Student: This site on a YbjN domain-containing protein from Acidimicrobiaceae mixes greasy side chains with charged ones and histidines. How can a 67-residue minibinder cover the nonpolar surface without stranding polar groups away from water?

The target is: MSRSQLGDVVAAYLVNRPWGVQQVADATYAIEVHGEHGQWQSYLTVREDEQQVLVHAILPFRIPFDRRAEVALYLTRANYGLVIGNFEFDLDDGEVRFKTAIDVEGAALTEALVDHLVIAGAVTTDRYLPGIHAVVEGATAREAIAVVEGEQGQEL

The starting binder is: MSEFEREFREKFKKYKEENFEDLKKLLRKLFPGLTDEEEVREIAESYFDFMFDAEFAIAKAKHEREQ

A model of the two together, with the target as the first chain:
């Protein structure tokens, strides 16, 4: 009973949100997300033994080899200052994903905490996706980040 | 409340006010099943509350280090 506590919270969360969801493994759910510049799947994984919940927003395309270095620079710029989560980039196969995660060892998971991981991941992925496309099409990382974050850079 | 905290809260409040409707619009697009206006509003409110807590913690730590 106590061993399945994270799984029960996540299952309840998914029932209470109108997400397009499919269970794809015993401890993994795929959530449909529809961004401004494409759609992707976010994978919510429960690691019950480790008391961790992970969400990976995985982009449905691979970065062409010759643009990977500049995309890496763009993602490095994007990652600096993110509140929660980070972009991860597999330079060997061109996959880009955004990870949010929490370790609740010694505490309790709530539906609100799961919601934060999913929502922050979706919003951040969507915000930076146009810059990824721009860099793939030839923009520099600096040009792309300036457009995405605003020309004058007046952030909080 | 310190002057630092007051100034940060005012800046964030303005940021939230300027972006709240845009965030709601984005959430409805990201999650097409999210059709209930109150639910969209609650998610947007929770998102900005979460962002404030995290940004303030970082800003406060930097401010105290400079003192």
């Amino acid at each position: 009973m106590s061993r399945s506590q994270l799984g029960d919270v996540v299952a309840a969360y998914l029932v209470n949100r109108p997400w397009g969801v499919q269970q794809v493994a015993d401890a993994t759910y795929a959530i449909e997300v529809h961004g401004e510049h494409g759609q992707w799947q976010s994978y919510l994984t429960v690691r019950e033994d480790e008391q961790q919940v992970l969400v990976h927003a995985i982009l449905p395309f691979r970065i062409p080899f010759d643009r990977r270095a500049e995309v890496a620079l763009y993602l490095t710029r994007a990652n600096y200052g993110l509140v929660i989560g980070n972009f991860e980039f597999d330079l060997d196969d061109g996959e880009v994903r955004f990870k949010t995660a929490i370790d609740v060892e010694g505490a309790a998971l709530t539906e609100a905490l799961v919601d934060h991981l999913v929502i922050a991941g979706a919003v951040t992925t969507d915000r930076y996706l146009p810059g990824i496309h721009a860099v793939v099409e030839g923009a520099t990382a600096r040009e792309a980040i300036a457009v995405v974050e605003g020309e004058q850079g007046q952030e909080l | 409340m310190s002057e630092f905290e007051r100034e940060f809260r005012e800046k964030f409040k303005k940021y939230k006010e300027e972006n709240f409707e845009d965030l709601k619009k984005l959430l409805r697009k990201l999650f097409p099943g999210l059709t209930d206006e109150e639910e969209v509003r609650e998610i947007a409110e929770s998102y900005f509350d979460f962002m404030f807590d995290a940004e303030f913690a970082i800003a406060k730590a930097k401010h105290e280090r400079e003192q």

Tutor: We can compare each step with the baseline, the best design so far. All structures and effects on binding here are computed, reflecting how a structure prediction model rates the interface, and none is measured.

Student: What happens with alanine in place of the binder's Ile43?

Tutor: Predicted binding is weaker. From the second helix, isoleucine rests against the target's Arg17 and Ile119; with alanine, no reliable pose emerges. A methyl group probably leaves that space underfilled.

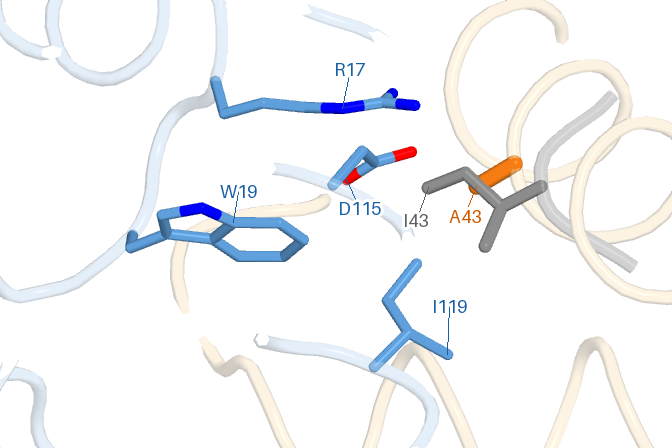
Alanine in place of binder Ile43 near target Arg17 and Ile119, with old side chains gray, new ones orange and target residues blue. The close-ups each come from a single predicted structure, whose polar contacts are dashed; the description keeps to bonds found in a majority of the models.

Student: And arginine in place of the binder's Lys29, with histidine in place of Glu55?

Tutor: The pair is expected to enhance affinity and enters the baseline. Arg29, in the first helix, stays against the target's oppositely charged Glu36 but leaves Gly35. His55, in the second, keeps target Val83 and adds Leu156, while binder Ile58 also reaches Val83. Histidine may suit those nonpolar neighbors better than glutamate, though neither change is isolated.

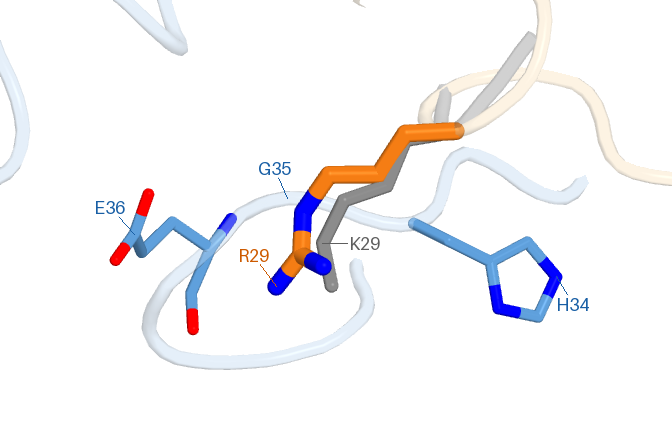
Arginine in place of binder Lys29, beside target His34, Gly35 and Glu36.

Student: What about valine in place of the binder's Arg29 and isoleucine in place of Leu30?

Tutor: That is a much poorer predicted binder, with no dependable pose. Leu30 ordinarily nestles against the target's Val33, Ala122, Val123 and Asp126, and the two backbones hydrogen-bond at target His34. Both replacements branch near the backbone, which may strain this helix end, and valine also removes the charge beside target Glu36.

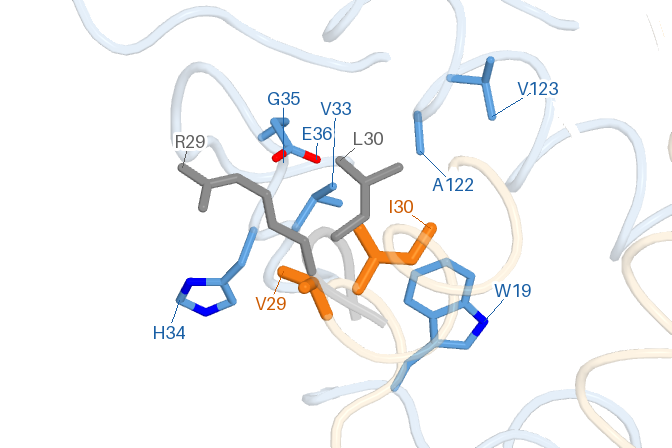
Valine and isoleucine in place of binder Arg29 and Leu30, near target Val33, Glu36 and Val123.

Student: Alanine in place of the binder's Glu10, and arginine in place of Lys11?

Tutor: Predicted binding is essentially unchanged, so the baseline stays. Both lie in the first helix. Position 10 has no lasting target contact either way, and arginine only grazes the target's Leu156, which lysine lay against.

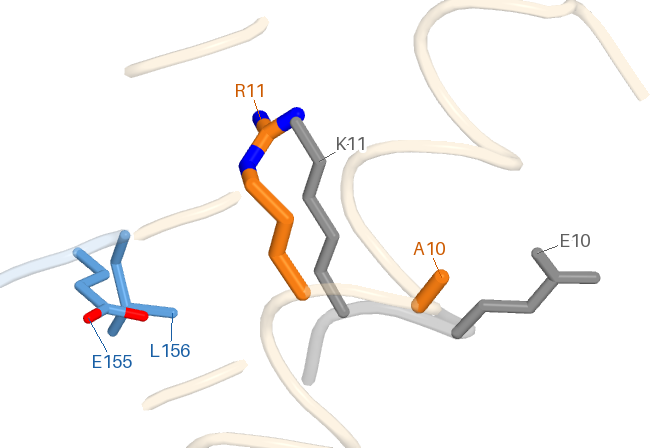
Alanine and arginine in place of binder Glu10 and Lys11, with target Glu155 and Leu156.

Student: Tryptophan in place of the binder's Arg29, with glutamine in place of Leu34?

Tutor: Expected affinity falls sharply, and the pose becomes uncertain. Tryptophan offers the target's Glu36 no countercharge. Leu34, in the loop between the binder's helices, covers the nonpolar ring of target Pro18, a job polar glutamine may do badly. Either could be responsible.

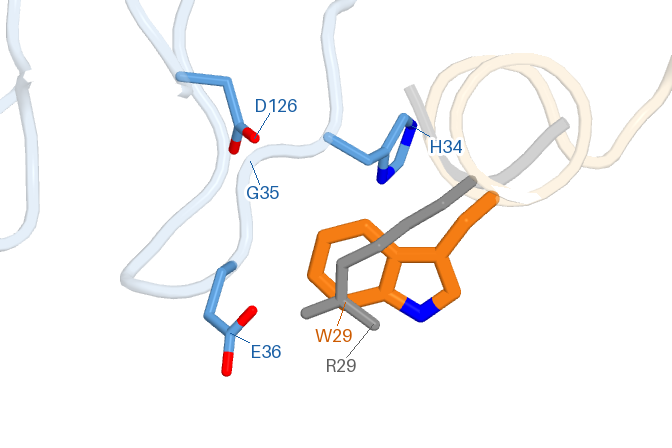
Tryptophan in place of binder Arg29, overlaid on the earlier pose near target Glu36 and Asp126.

Student: What does alanine in place of the binder's Val40 do?

Tutor: It gives a better predicted binder and is kept. Neither residue steadily touches the target from this spot in the second helix, and binder Ser46 even loses its hydrogen bond to target His116. The contacts don't explain the gain, although alanine generally favors helices more than valine does.

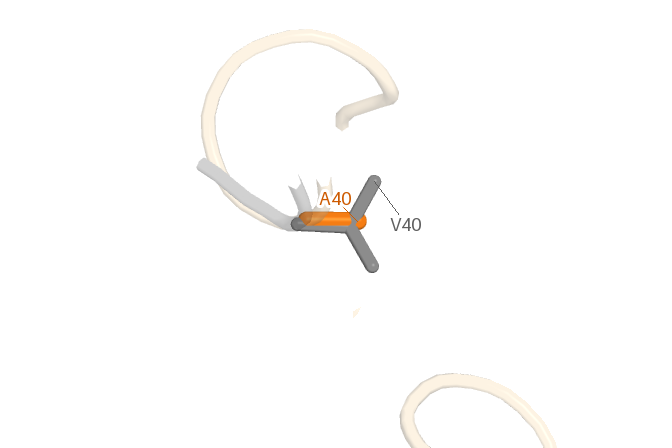
Alanine in place of binder Val40, with no target residue close enough to draw.

Student: Glutamate in place of the binder's Leu30, and valine in place of Leu34?

Tutor: Predicted binding is far weaker, without a trustworthy pose. Glutamate would bring charge into the mostly nonpolar recess around the target's Val33 and Val123, close to acidic Asp126. Valine may also fit target Pro18 less well than leucine does.

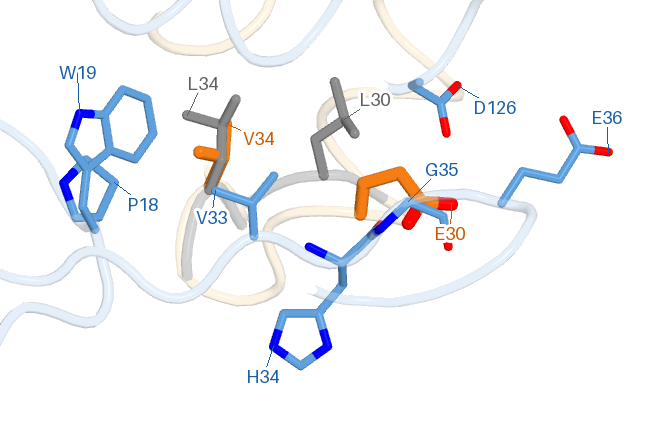
Glutamate and valine in place of binder Leu30 and Leu34, overlaid on the earlier pose near target Pro18, Val33 and Asp126.

Student: How about histidine in place of the binder's Pro32, with aspartate in place of Glu39?

Tutor: These are expected to reduce affinity greatly, and no clear pose remains. Pro32 leans on the target's His34 and probably stiffens the binder's loop. Glu39, in the second helix, forms a salt bridge with target Arg17 and touches Pro18. Aspartate keeps the charge with less reach, but the loop change could matter as much.

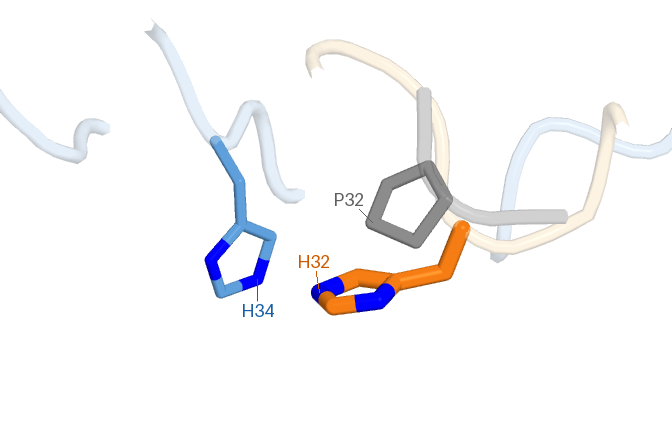
Histidine in place of binder Pro32, beside target His34.

Student: Asparagine in place of the binder's Phe31, and glutamine in place of Ser46?

Tutor: The result is a far poorer predicted binder with no settled pose. Phe31 projects from the loop into a pocket lined by the target's Trp19, Ile31, Val118, Ile119 and Ala122. Small, polar asparagine seems ill suited there. Ser46, in the second helix, only brushes target His116, and glutamine's share is unknown.

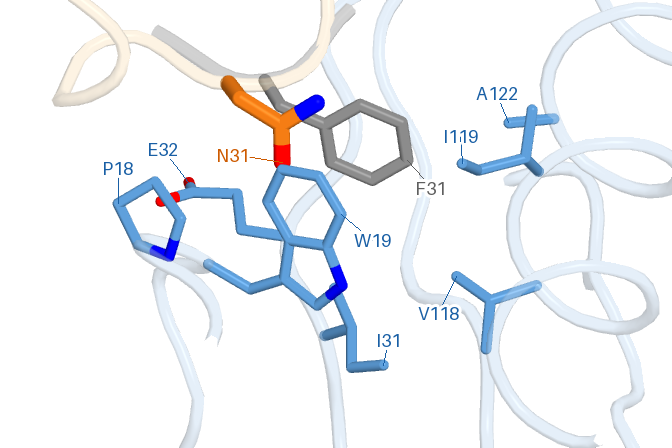
Asparagine in place of binder Phe31, overlaid on the earlier pose among target Trp19, Ile31 and Val118.

Student: Suppose the binder has isoleucine in place of Leu26, and tyrosine in place of each of Gly33, Ser46 and Ile58?

Tutor: Predicted affinity drops steeply. Tyr33, in the loop, does settle against the target's Pro18 and Gly20, while Tyr46 lies along Ala112, Asp115 and His116, hydrogen-bonding to His116 and the Ala112 backbone. But Ile26, in the first helix, gives up target Val123 and just skims Asp126. Tyr58 loses a faint touch on target Val83, and binder Lys11 leaves target Leu156. New contacts need not compensate for disturbed packing.

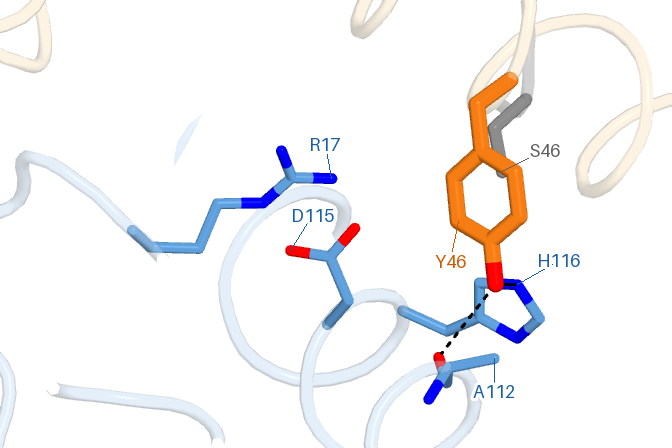
Tyrosine in place of binder Ser46, near target Ala112, Asp115 and His116.

Student: Glutamine in place of the binder's Glu39, with aspartate in place of Ser46?

Tutor: Predicted binding is stronger, and both carry forward. Gln39 still touches the target's Pro18 and trades the Arg17 salt bridge for a hydrogen bond to the Asn16 backbone. Asp46 hydrogen-bonds to target His116, despite the like charge of nearby Asp115. Together these bonds may outweigh that repulsion and binder Tyr47's lost contact with target Val123.

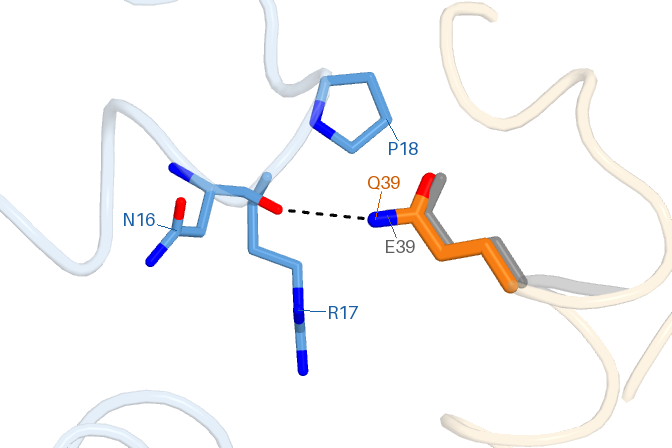
Glutamine in place of binder Glu39, beside target Asn16, Arg17 and Pro18.

Student: What about asparagine in place of the binder's Leu30?

Tutor: It is expected to reduce affinity. The pose shifts, with asparagine leaving leucine's recess to touch the target's Trp19 and hydrogen-bond to the His34 backbone. Binder Phe31 slips from target Val118 and Ala122 toward Arg17, and binder Pro32 cedes target His34 to binder Arg29. Leucine apparently seats the neighboring loop too.

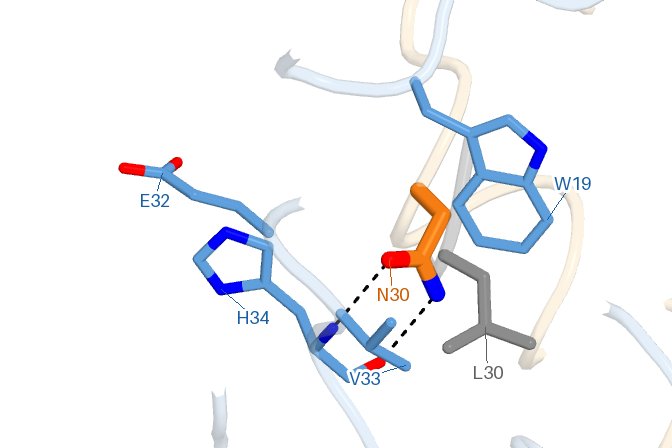
Asparagine in place of binder Leu30 near target Trp19 and His34, with the old binder overlaid on the new pose.

Student: And isoleucine in place of the binder's Leu34?

Tutor: Predicted binding is much weaker. Isoleucine meets the target's Trp19 instead of Pro18, and binder Asp46 loses its hydrogen bond to target His116. The two side chains are isomers, so shape seems to matter here beyond greasiness.

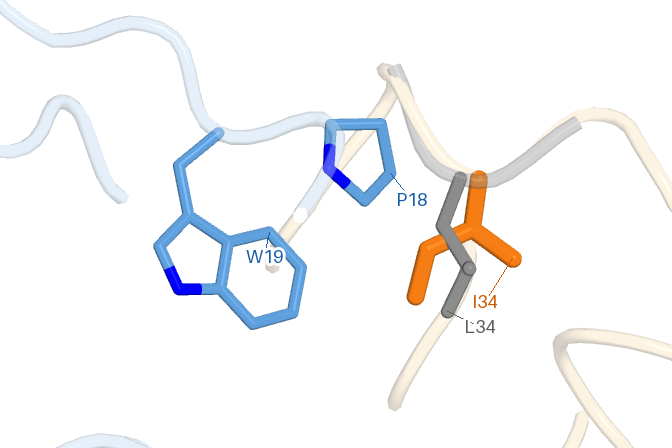
Isoleucine in place of binder Leu34, beside target Pro18 and Trp19.

Student: What if the binder takes tyrosine in place of Phe12, glutamate in place of both Phe52 and Lys62, and valine in place of Ile58?

Tutor: This is a better predicted binder and becomes the baseline. Val58 sits against the target's Val83, which isoleucine by now hardly reaches. Tyr12, in the first helix, lets go of target Leu156, while positions 52 and 62, in the second, have no steady target contact before or after. Closer packing may help, but so might effects within the binder.

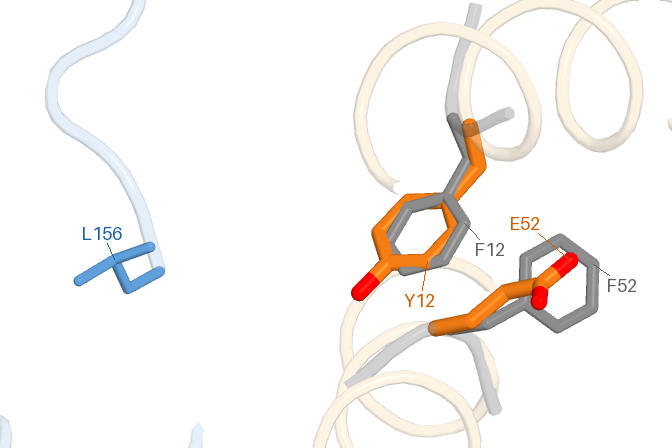
Tyrosine and glutamate in place of binder Phe12 and Phe52, with target Leu156.

Student: Leucine in place of the binder's Phe31, and methionine in place of Leu34?

Tutor: Expected affinity is greatly reduced, with no convincing pose. Both remain nonpolar, but leucine lacks the flat ring that lies against the target's Trp19, and flexible methionine may not reproduce the fit on Pro18. Their effects cannot be separated.

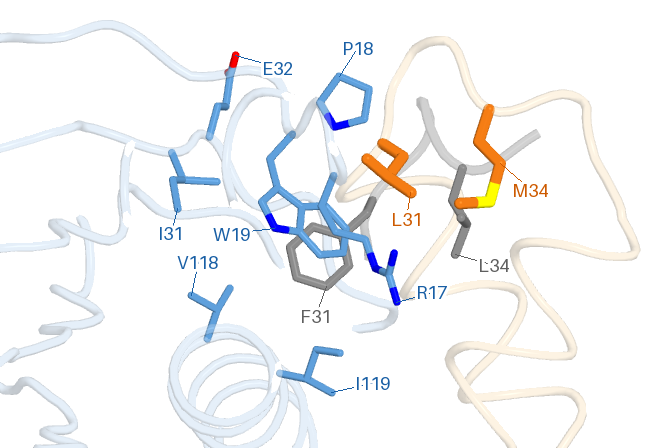
Leucine and methionine in place of binder Phe31 and Leu34, near target Pro18, Trp19 and Val118.

Student: Then tyrosine in place of the binder's Phe31?

Tutor: Predicted binding is far weaker. Tyrosine keeps the target's Trp19 but loses Ile31, Val118 and Ala122. Binder Leu27 picks up target Ile119, while binder Arg29 loses its packing on target Glu36 and a salt bridge it has formed with Asp126. The pocket probably offers the hydroxyl neither room nor a partner.

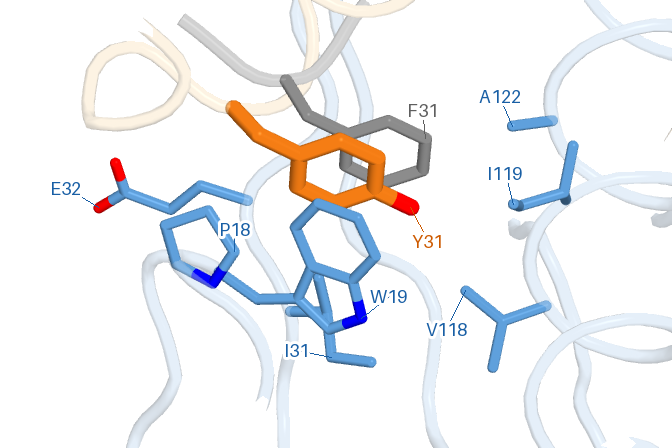
Tyrosine in place of binder Phe31, among target Trp19, Ile31, Val118 and Ala122.

Student: And tyrosine in place of the binder's Phe31 together with glutamine in place of Phe50?

Tutor: Again the predicted binder is much poorer, now without a reliable pose. Phe50, in the second helix, covers the target's Ile84 and His116, and glutamine would remove that aromatic surface. Since Tyr31 is already costly alone, glutamine's own effect is unclear.

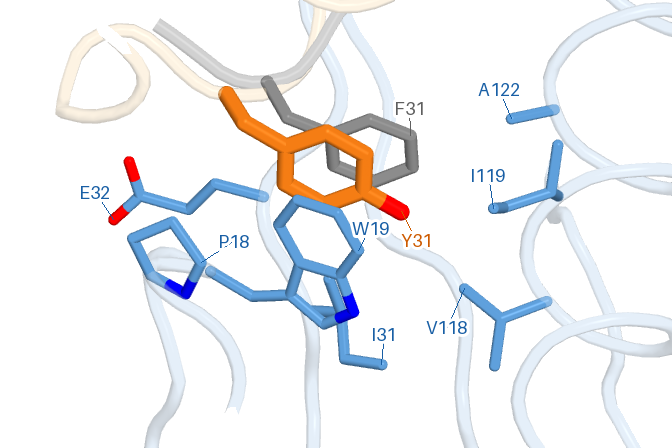
Tyrosine in place of binder Phe31, overlaid on the earlier pose near target Trp19 and Val118.

Student: What about phenylalanine in place of the binder's Tyr15, methionine in place of Leu30, tyrosine in place of Phe50 and leucine in place of His55?

Tutor: The set is expected to reduce affinity. Phe15, in the first helix, and Tyr50 keep their partners, but Leu55 only grazes the target's Val83 and Leu156. Met30 retains the backbone bond and leans on target His34, yet leaves Val123 and Asp126. Binder Leu26 also loses Val123, and Arg29 swaps its salt bridges with target Glu36 and Asp126 for a bond to the Gly35 backbone. Binder Lys11 regains target Leu156, but the loosening around Val123 may count for more.

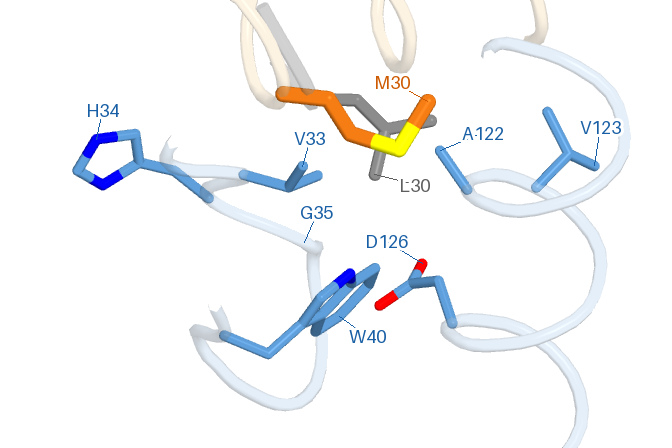
Methionine in place of binder Leu30, near target Val33, Ala122 and Val123.

Student: Which design comes out best?

Tutor: The baseline carrying Tyr12, Arg29, Gln39, Ala40, Asp46, Glu52, His55, Val58 and Glu62. Its predicted binding is far stronger than the start's, with a confidently modelled interface.

Its sequence is: MSEFEREFREKYKKYKEENFEDLKKLLRRLFPGLTDEEQAREIAEDYFDFMEDAHFAVAKAEHEREQ

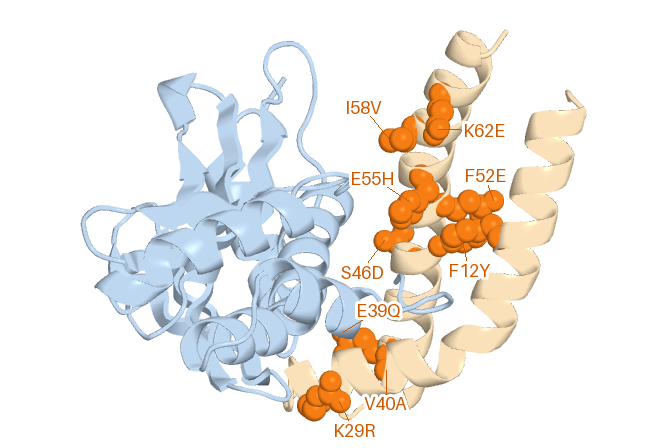
The final complex, with target pale blue, binder pale orange and side chains that differ from the start as orange spheres.

Student: So what does this target want from a binder?

Tutor: The predictions favor closely fitted nonpolar side chains at the binder's helix end and loop: Leu30 against target Val33 and Val123, Phe31 in the Trp19 pocket, and Leu34 on Pro18. They also favor more bulk than alanine at binder position 43. The best design extends that surface with Leu26 and Tyr47 on target Val123, Phe50 on Ile84, and Ala54, His55 and Val58 on Val83.

Around the edge, the favored combination puts binder Arg29 by target Glu36 and Asp126, a hydrogen-bond donor at binder position 39 for the target's Asn16 backbone, and an acceptor at binder position 46 for target His116, though none was tested alone. Avoid polar groups at binder positions 30 and 31, even tyrosine's hydroxyl at 31, and distrust seemingly conservative swaps such as isoleucine at 34.